Mutational analysis of a nanobody designed against phosphoglycerate kinase

The target is a Xanthomonadaceae protein annotated as phosphoglycerate kinase, and the sequence used may represent only one domain. The site combines beta strands, an adjoining helical surface and a loop tryptophan. The binder is a nanobody of 123 residues that approaches it with three loops, CDR1, CDR2 and CDR3.

Target sequence: MGLDMYAGKTRKSTVDETAVPIFYWRKHPDLHGWMFDLAKSRLGINEMRCFNKRPVFLTGGDLDRLEEAVRNGRLPKTEGYFFGESRLEEIDHDLAFIAGARHLMRDGWNVFYDSWF

Starting nanobody: QVQLQESGGGLVQPGGSLRLSCAASGFIDGTSVMNWVRQAPGEGREWVSSIFVGPGSAYYADSVKGRFTIARDNVKNTLYLLMDSLKSDDTAVYYCARSRFILEDLGGLANSWGQGTQVTVSS

A model of the two together, with the target as the first chain:
Amino acid sequence: MGLDMYAGKTRKSTVDETAVPIFYWRKHPDLHGWMFDLAKSRLGINEMRCFNKRPVFLTGGDLDRLEEAVRNGRLPKTEGYFFGESRLEEIDHDLAFIAGARHLMRDGWNVFYDSWF
Amino acid sequence: QVQLQESGGGLVQPGGSLRLSCAASGFIDGTSVMNWVRQAPGEGREWVSSIFVGPGSAYYADSVKGRFTIARDNVKNTLYLLMDSLKSDDTAVYYCARSRFILEDLGGLANSWGQGTQVTVSS
């Protein structure tokens, strides 16, 4: 129960059963909120409940903006039922994700974020 | 720092079975991935299998699907690779590794590596 968060990779432009999970977070709502803001602008998803199980693909530019937000403590403070609270040790985890995602994109993979809450 | 130590390797005939163990010293949190990676003589490292510690989901290279099983015992803090139907192509040093992601394409990003255990499949 609660916020489960995933990143995955695929060669396709959509997420199907061939996508491979690459990273996992649990109860890191401020990252989830950043991803929700991305989904609002890119997919037109305007309600948090509509973001549940809706993947959003990331670009290199998105990763640059995410890294800047993570390093400067500027992830949006985000709340939700059973989302928990983001902790300081997630900074290193987020930076590790960003580095891995960049590596995969250089190798021709598409990287996406998805969640279940 | 987590220290990893593999054991259980040895000499086995084709079609045989082995169970590899990887004992961890130190805490492995639920956001970790545990991996098996192998290296045959004169070859690069080849990802074998991974398990996400929290959700328990497991993933396998095509070359070992259906023959190998990855498992973890949380109480013993030990990772296993159960290898069945072994072939000469499975001969390699087998390493366990801890990471935040599946090491299939990201082998350089592991947080910890063991020293390896030799598996030899000979006819």
């Amino acid at each position: 129960m609660g916020l489960d968060m995933y990143a995955g990779k695929t060669r396709k432009s959509t997420v199907d059963e061939t996508a491979v999970p690459i990273f996992y977070w649990r109860k890191h709502p401020d990252l989830h909120g950043w991803m929700f803001d991305l989904a609002k602008s890119r997919l037109g998803i305007n309600e948090m409940r509509c973001f549940n199980k809706r993947p959003v693909f990331l670009t290199g530019g998105d990763l640059d903006r995410l890294e800047e937000a993570v390093r400067n403590g500027r992830l949006p403070k985000t709340e939700g039922y059973f989302f928990g609270e983001s902790r300081l040790e997630e900074i290193d985890h987020d930076l590790a994700f960003i580095a891995g995602a960049r590596h995969l994109m250089r190798d021709g993979w598409n990287v996406f974020y998805d969640s279940w809450f | 720092q987590v220290q990893l130590q593999e054991s259980g390797g040895g000499l086995v005939q084709p079609g045989g079975s082995l169970r590899l163990s990887c004992a961890a010293s130190g805490f492995i949190d639920g956001t970790s991935v545990m991996n098996w990676v192998r290296q045959a003589p004169g070859e690069g490292r080849e990802w074998v299998s991974s398990i996400f510690v929290g959700p328990g989901s497991a993933y396998y290279a095509d070359s070992v699907k259906g023959r190998f099983t990855i498992a973890r015992d949380n109480v013993k803090n030990t990772l296993y690779l159960l290898m069945d139907s072994l072939k000469s192509d499975d001969t390699a040093v087998y390493y366990c590794a801890r990471s935040r992601f599946i090491l299939e394409d990201l082998g350089g990003l592991a947080n910890s590596w063991g020293q390896g255990t030799q598996v030899t499949v000979s006819s």

Residues are numbered sequentially along each chain, not by an antibody scheme. All structures and effects on binding described here are computed rather than measured. Each candidate makes one mutation in the current lead, which is initially the starting nanobody.

1. I102E puts a charge on CDR3, where Ile102 only grazes the target's Val20, Pro21 and Ile22. The candidate is a poorer predicted binder and is set aside. It has no reliable pose from which to read contacts, but a carboxylate probably suits this nonpolar stretch of strand badly.

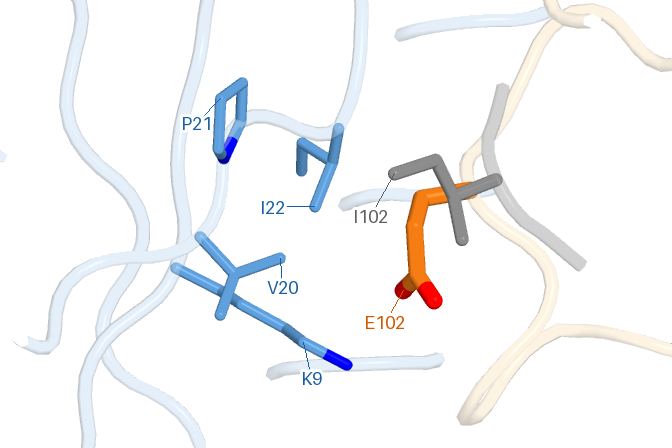
I102E, with the old side chain in gray, the new one in orange and target Lys9, Val20, Pro21 and Ile22 in blue. The close-ups each come from a single predicted structure, whose polar contacts are dashed; the text goes by what most predictions agree on, which may be fewer bonds.

2. L109F enlarges a CDR3 leucine that makes marginal contact with target Gly100. The mutation is predicted to stabilize the complex greatly, and this candidate becomes the current lead. Phe109 lies against the target's Ala99, Gly100 and His103. Alanine and glycine leave a shallow patch on a helix, which a broad ring likely covers better than leucine can.

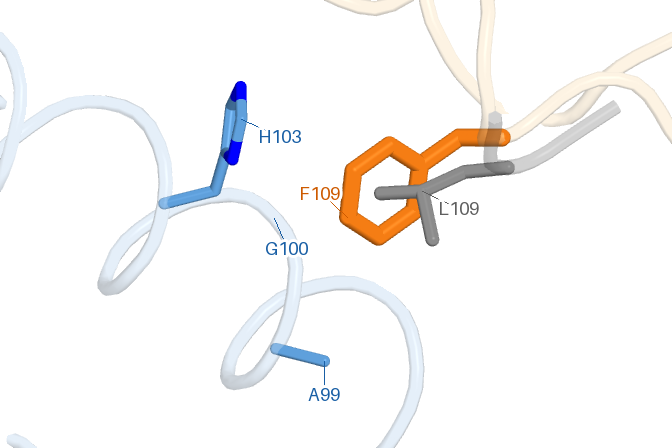
L109F beside target Ala99, Gly100 and His103.

3. P55E replaces a CDR2 proline that rests on target Tyr24. It is predicted to be very damaging and is dropped. Glu55 finds no lasting partner, and the binder's Phe52, Phe101 and Leu106 lose contact with target Phe23, Gly100 and Leu104, respectively. Binder Arg100 gains a salt bridge to target Glu90 and a backbone hydrogen bond to Tyr24, but these apparently cannot repay the lost packing.

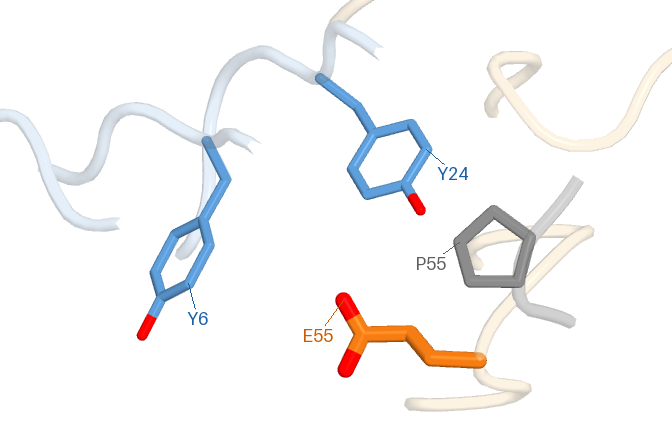
P55E with target Tyr6 and Tyr24.

4. V33T introduces a hydroxyl in CDR1, where Val33 has no persistent contact with the target. The result is a better predicted binder, which takes over as the current lead. Thr33 also stays clear of the target, while binder Phe52 gains contact with target Tyr6 and binder Thr31 leaves target Tyr24. The benefit may be indirect, and the contacts do not establish its cause.

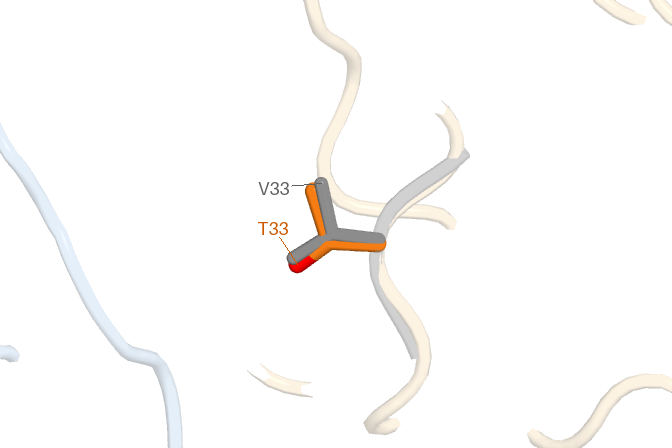
V33T, with no target residue near enough to draw.

5. F109L returns leucine to the position where Phe109 covers target Ala99, Gly100 and His103. By the model, this candidate is far less likely to bind, so phenylalanine stays. Leu109 holds no steady contact, binder Asp105 loses a backbone hydrogen bond to His103, and binder Leu106 parts from Gly100. The ring seems to help seat the neighboring loop residues too.

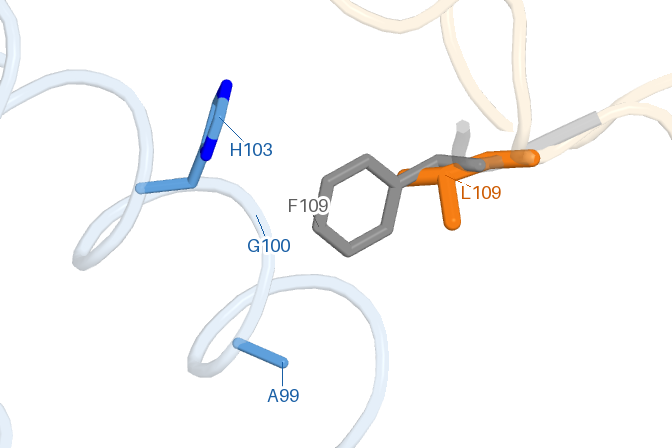
F109L next to target Ala99, Gly100 and His103.

6. L106T shortens a CDR3 residue that nestles against the target's helical Gly100, His103 and Leu104. The mutation is predicted to be very harmful and is rejected. No dependable pose emerges. Threonine is plausibly too short and polar to fill the space that leucine occupies.

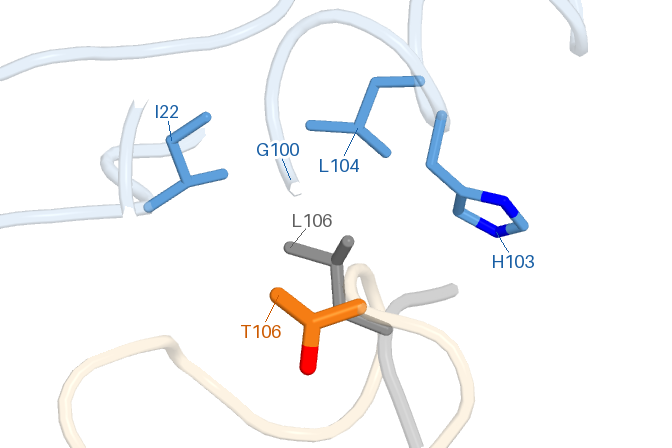
L106T among target Ile22, Gly100, His103 and Leu104.

7. Y59R exchanges a CDR2 tyrosine lying on target Pro21 for arginine. This gives a much poorer predicted binder, and the current lead stands. Arg59 touches target Val20 and Pro21, and binder Thr31 regains target Tyr24, but binder Phe52 and Ile102 lose target Tyr6 and Pro21, respectively. A flexible, charged chain is probably a weak substitute for an aromatic face against proline.

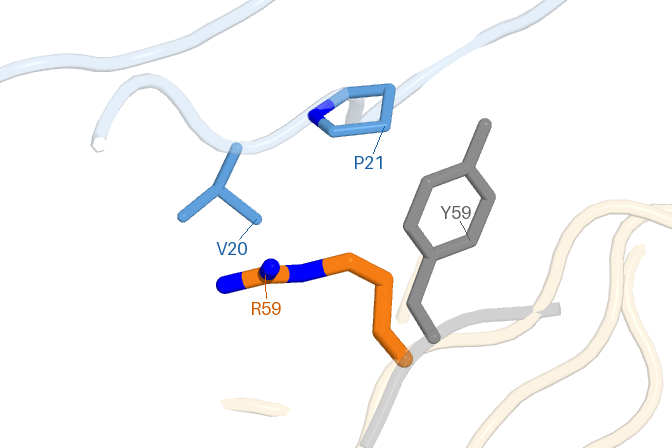
Y59R with target Val20 and Pro21.

8. F101V removes a CDR3 ring that spans the target's strand residues Ile22 and Phe23 and helix residues Ala96, Phe97 and Gly100. It is predicted to destabilize the complex severely and is not kept. The binder cannot be placed with confidence. Valine presumably lacks the reach to bridge strand and helix.

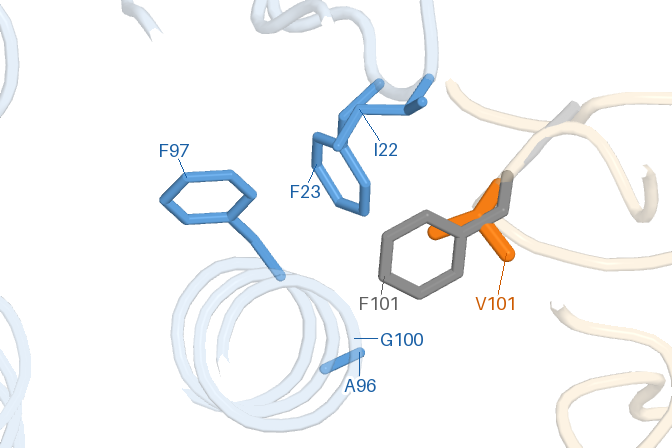
F101V amid target Ile22, Phe23, Ala96, Phe97 and Gly100.

9. G107I adds a branched side chain at Gly107, a CDR3 residue without a regular target partner. The mutation is predicted to be advantageous and joins the current lead. Ile107 makes no stable contact itself. However, binder Ile102 now packs against target Ile22, and binder Asp105 against target Lys9 and Trp109, while giving up its backbone hydrogen bond to target His103. Replacing a flexible glycine may favor a loop shape that fits the site.

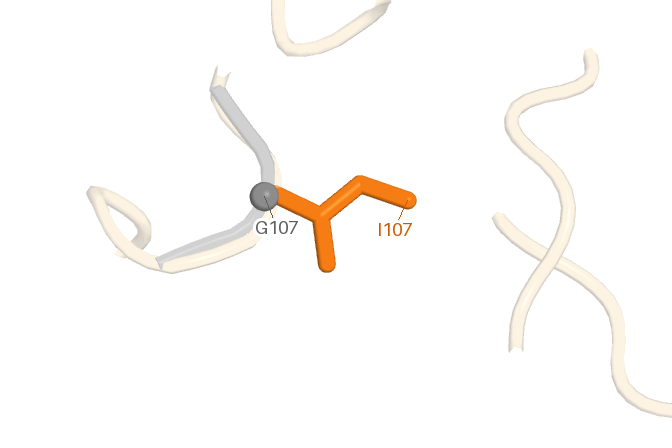
G107I, with no target residue within drawing range.

10. D105M removes the charge of Asp105, which touches target Trp109 and forms a salt bridge with target Lys9. The candidate is much less likely to bind, by the model, and is discarded. Met105 retains Trp109 and makes a backbone hydrogen bond to target His103, but no longer engages Lys9. Loss of the charge pair is the likeliest cause.

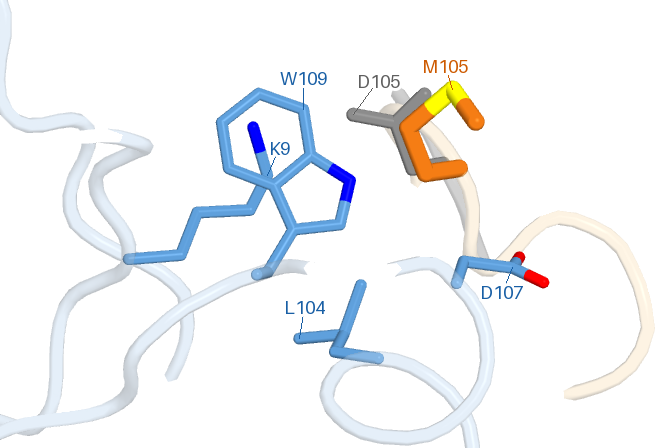
D105M near target Lys9, Leu104, Asp107 and Trp109.

11. F109I substitutes isoleucine for the ring lying over target Ala99, Gly100 and His103. The change is predicted to be highly damaging, and Phe109 is retained. Ile109 has no lasting hold on the target, and packing is also lost between binder Ile102 and target Ile22 and between binder Asp105 and target Lys9. Taken with the leucine result, this suggests that the patch needs a broad, flat side chain as well as a hydrophobic one.

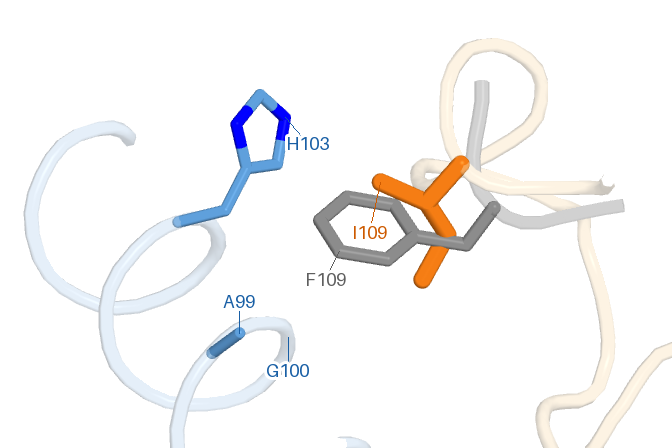
F109I alongside target Ala99, Gly100 and His103.

12. F101I places isoleucine where Phe101 contacts target Ile22, Phe23, Ala96, Phe97 and Gly100. A far poorer predicted binder results, leaving the current lead unchanged. Ile101 keeps the strand contacts and Gly100 but misses Ala96 and Phe97. Among nearby rearrangements, binder Arg100 reaches Ala96 and loses its hydrogen bond to the backbone of target Tyr24. Like valine, isoleucine appears too small for this space.

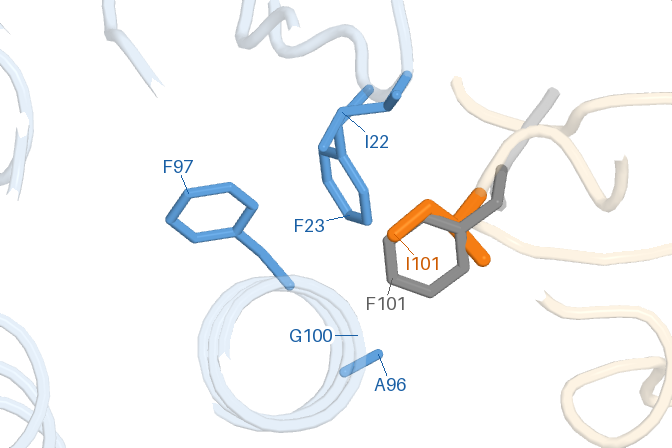
F101I with target Ile22, Phe23, Ala96, Phe97 and Gly100.

13. R100H alters a CDR3 arginine that lies against target Phe23 and His93 and forms hydrogen bonds to His93 and the Tyr24 backbone. The mutation is predicted to be tolerated, with no clear gain, so it is not adopted. His100 keeps all but the Tyr24 bond and adds target Ala96, while binder Thr31 reaches His93. The extra packing may offset the missing bond.

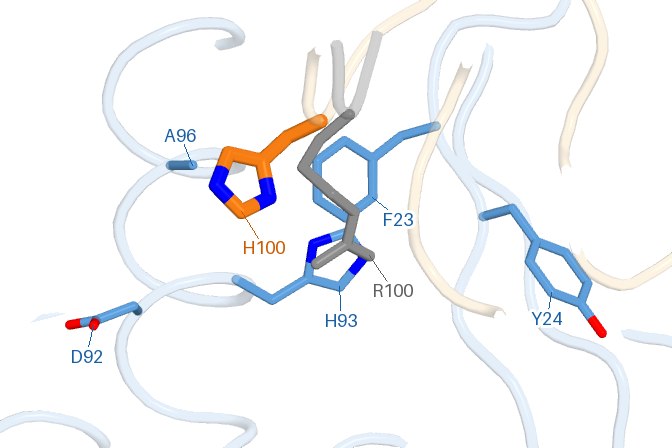
R100H among target Phe23, Tyr24, Asp92, His93 and Ala96.

14. R100Y replaces the same arginine, with its packing and hydrogen bonds, by tyrosine. The candidate is about equally likely to bind, by the model, and arginine remains. Tyr100 touches target Phe23, His93 and Ala96 without either hydrogen bond. Since all three side chains contact Phe23 and His93, covering that surface probably matters more than charge or any particular bond.

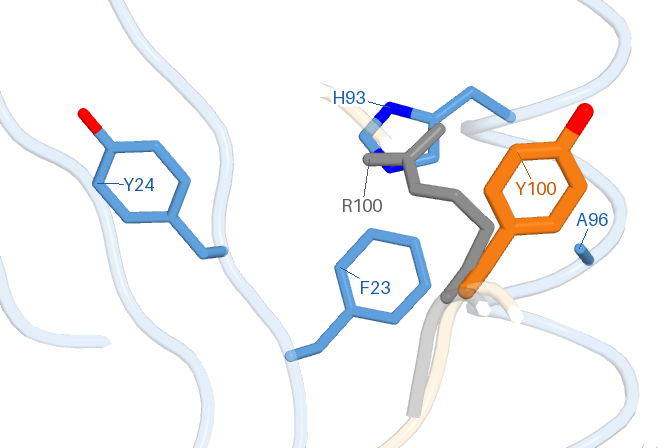
R100Y beside target Phe23, Tyr24, His93 and Ala96.

15. G30D adds an acid to CDR1, where Gly30 just brushes target Tyr24. It is predicted to be harmless but offers no advantage, and is not carried forward. Asp30 is equally peripheral, which likely explains the outcome, although binder Ile102 loses its packing against target Ile22.

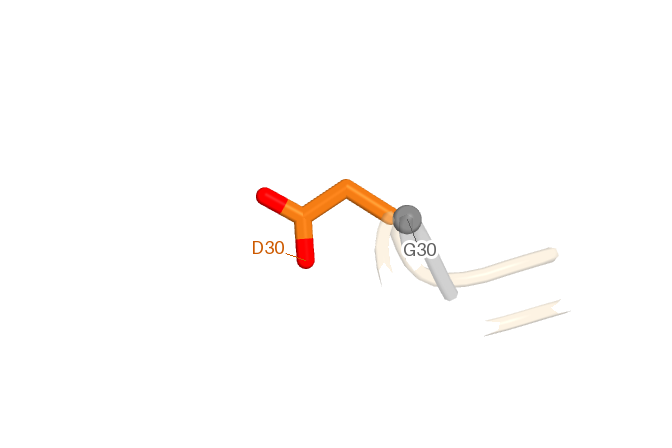
G30D, with no target residue close enough to show.

16. E104P puts proline in place of a CDR3 glutamate that forms a salt bridge with target Lys9. The mutation is predicted to destabilize the complex strongly and is rejected. Pro104 has no consistent partner, and the pose shifts. Binder Phe52 loses target Tyr6, Pro21 and Phe23, and binder Asp29 approaches the similarly charged target Glu89, although binder Arg100 gains a salt bridge to target Glu90. Both the missing charge and proline's backbone constraint may contribute, and this candidate cannot separate them.

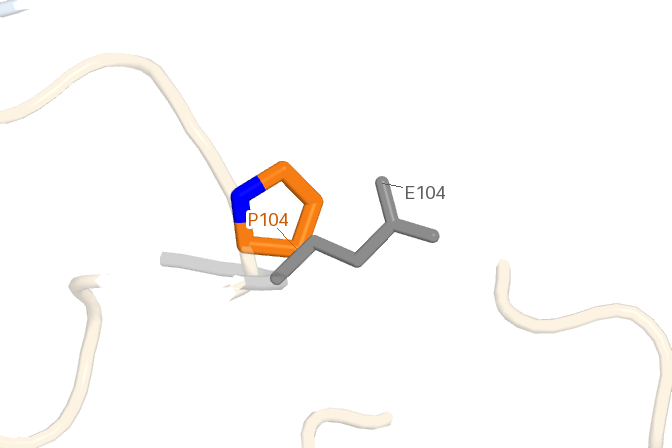
E104P, with the old binder laid onto the new pose and no target residue near enough to draw.

17. P55V swaps the proline against target Tyr24 for another small nonpolar residue. The candidate is a poorer predicted binder, so proline stays. Val55 still touches Tyr24, but binder Phe52 loses target Tyr6. Valine costs less than glutamate does, suggesting that nonpolar contact supplies part of proline's value and control of loop shape may supply the rest.

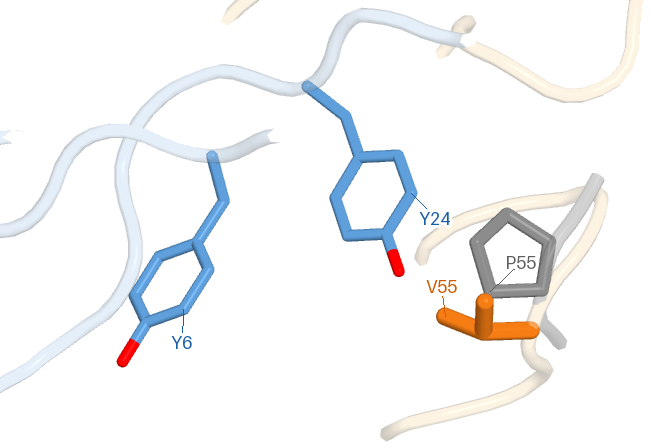
P55V next to target Tyr6 and Tyr24.

18. G30S gives a small polar side chain to the glycine at the edge of target Tyr24. The change is predicted to be neutral, and the current lead is kept. Ser30, like aspartate, only skims Tyr24, so this position seems to contribute little.

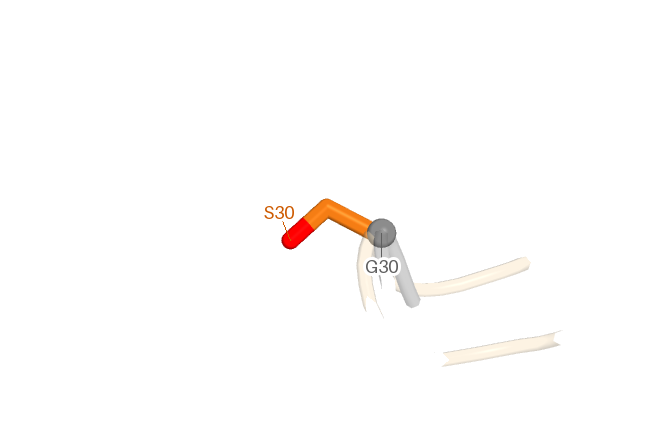
G30S, with no target residue close enough to appear.

The best design overall is candidate 9, which combines V33T, G107I and L109F. It is a far better predicted binder than the starting nanobody, and its interface is modelled with confidence.

Final nanobody: QVQLQESGGGLVQPGGSLRLSCAASGFIDGTSTMNWVRQAPGEGREWVSSIFVGPGSAYYADSVKGRFTIARDNVKNTLYLLMDSLKSDDTAVYYCARSRFILEDLIGFANSWGQGTQVTVSS

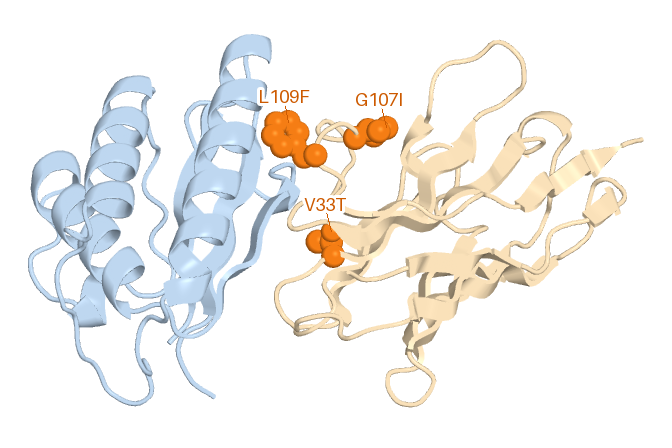
The final complex, with the target in pale blue, the binder in pale orange and side chains that differ from the start as orange spheres.

Against this target, the predictions favor a CDR3 that covers the helix and adjoining strand with large nonpolar side chains. Binder Phe101 bridges the two, and Leu106 and Phe109 join it around target Gly100. Binder Ile102 lies along target Ile22, with a hydrogen bond between their backbones, and acidic residues at binder positions 104 and 105 pair with target Lys9. In CDR2, the preference is for ring against ring, with binder Pro55 on target Tyr24 and binder Tyr59 on target Pro21. Binder Phe52 contacts both of these target residues, though it is not itself varied.

Elsewhere in the binder, Thr33 and Ile107 are favored, apparently for indirect reasons. Position 100 accepts arginine, histidine or tyrosine, and position 30 accepts glycine, aspartate or serine. The predictions argue against smaller aliphatic residues at 101 or 109, a short polar residue at 106, glutamate at 55 or 102, valine at 55, arginine at 59, and giving up either acid that faces target Lys9.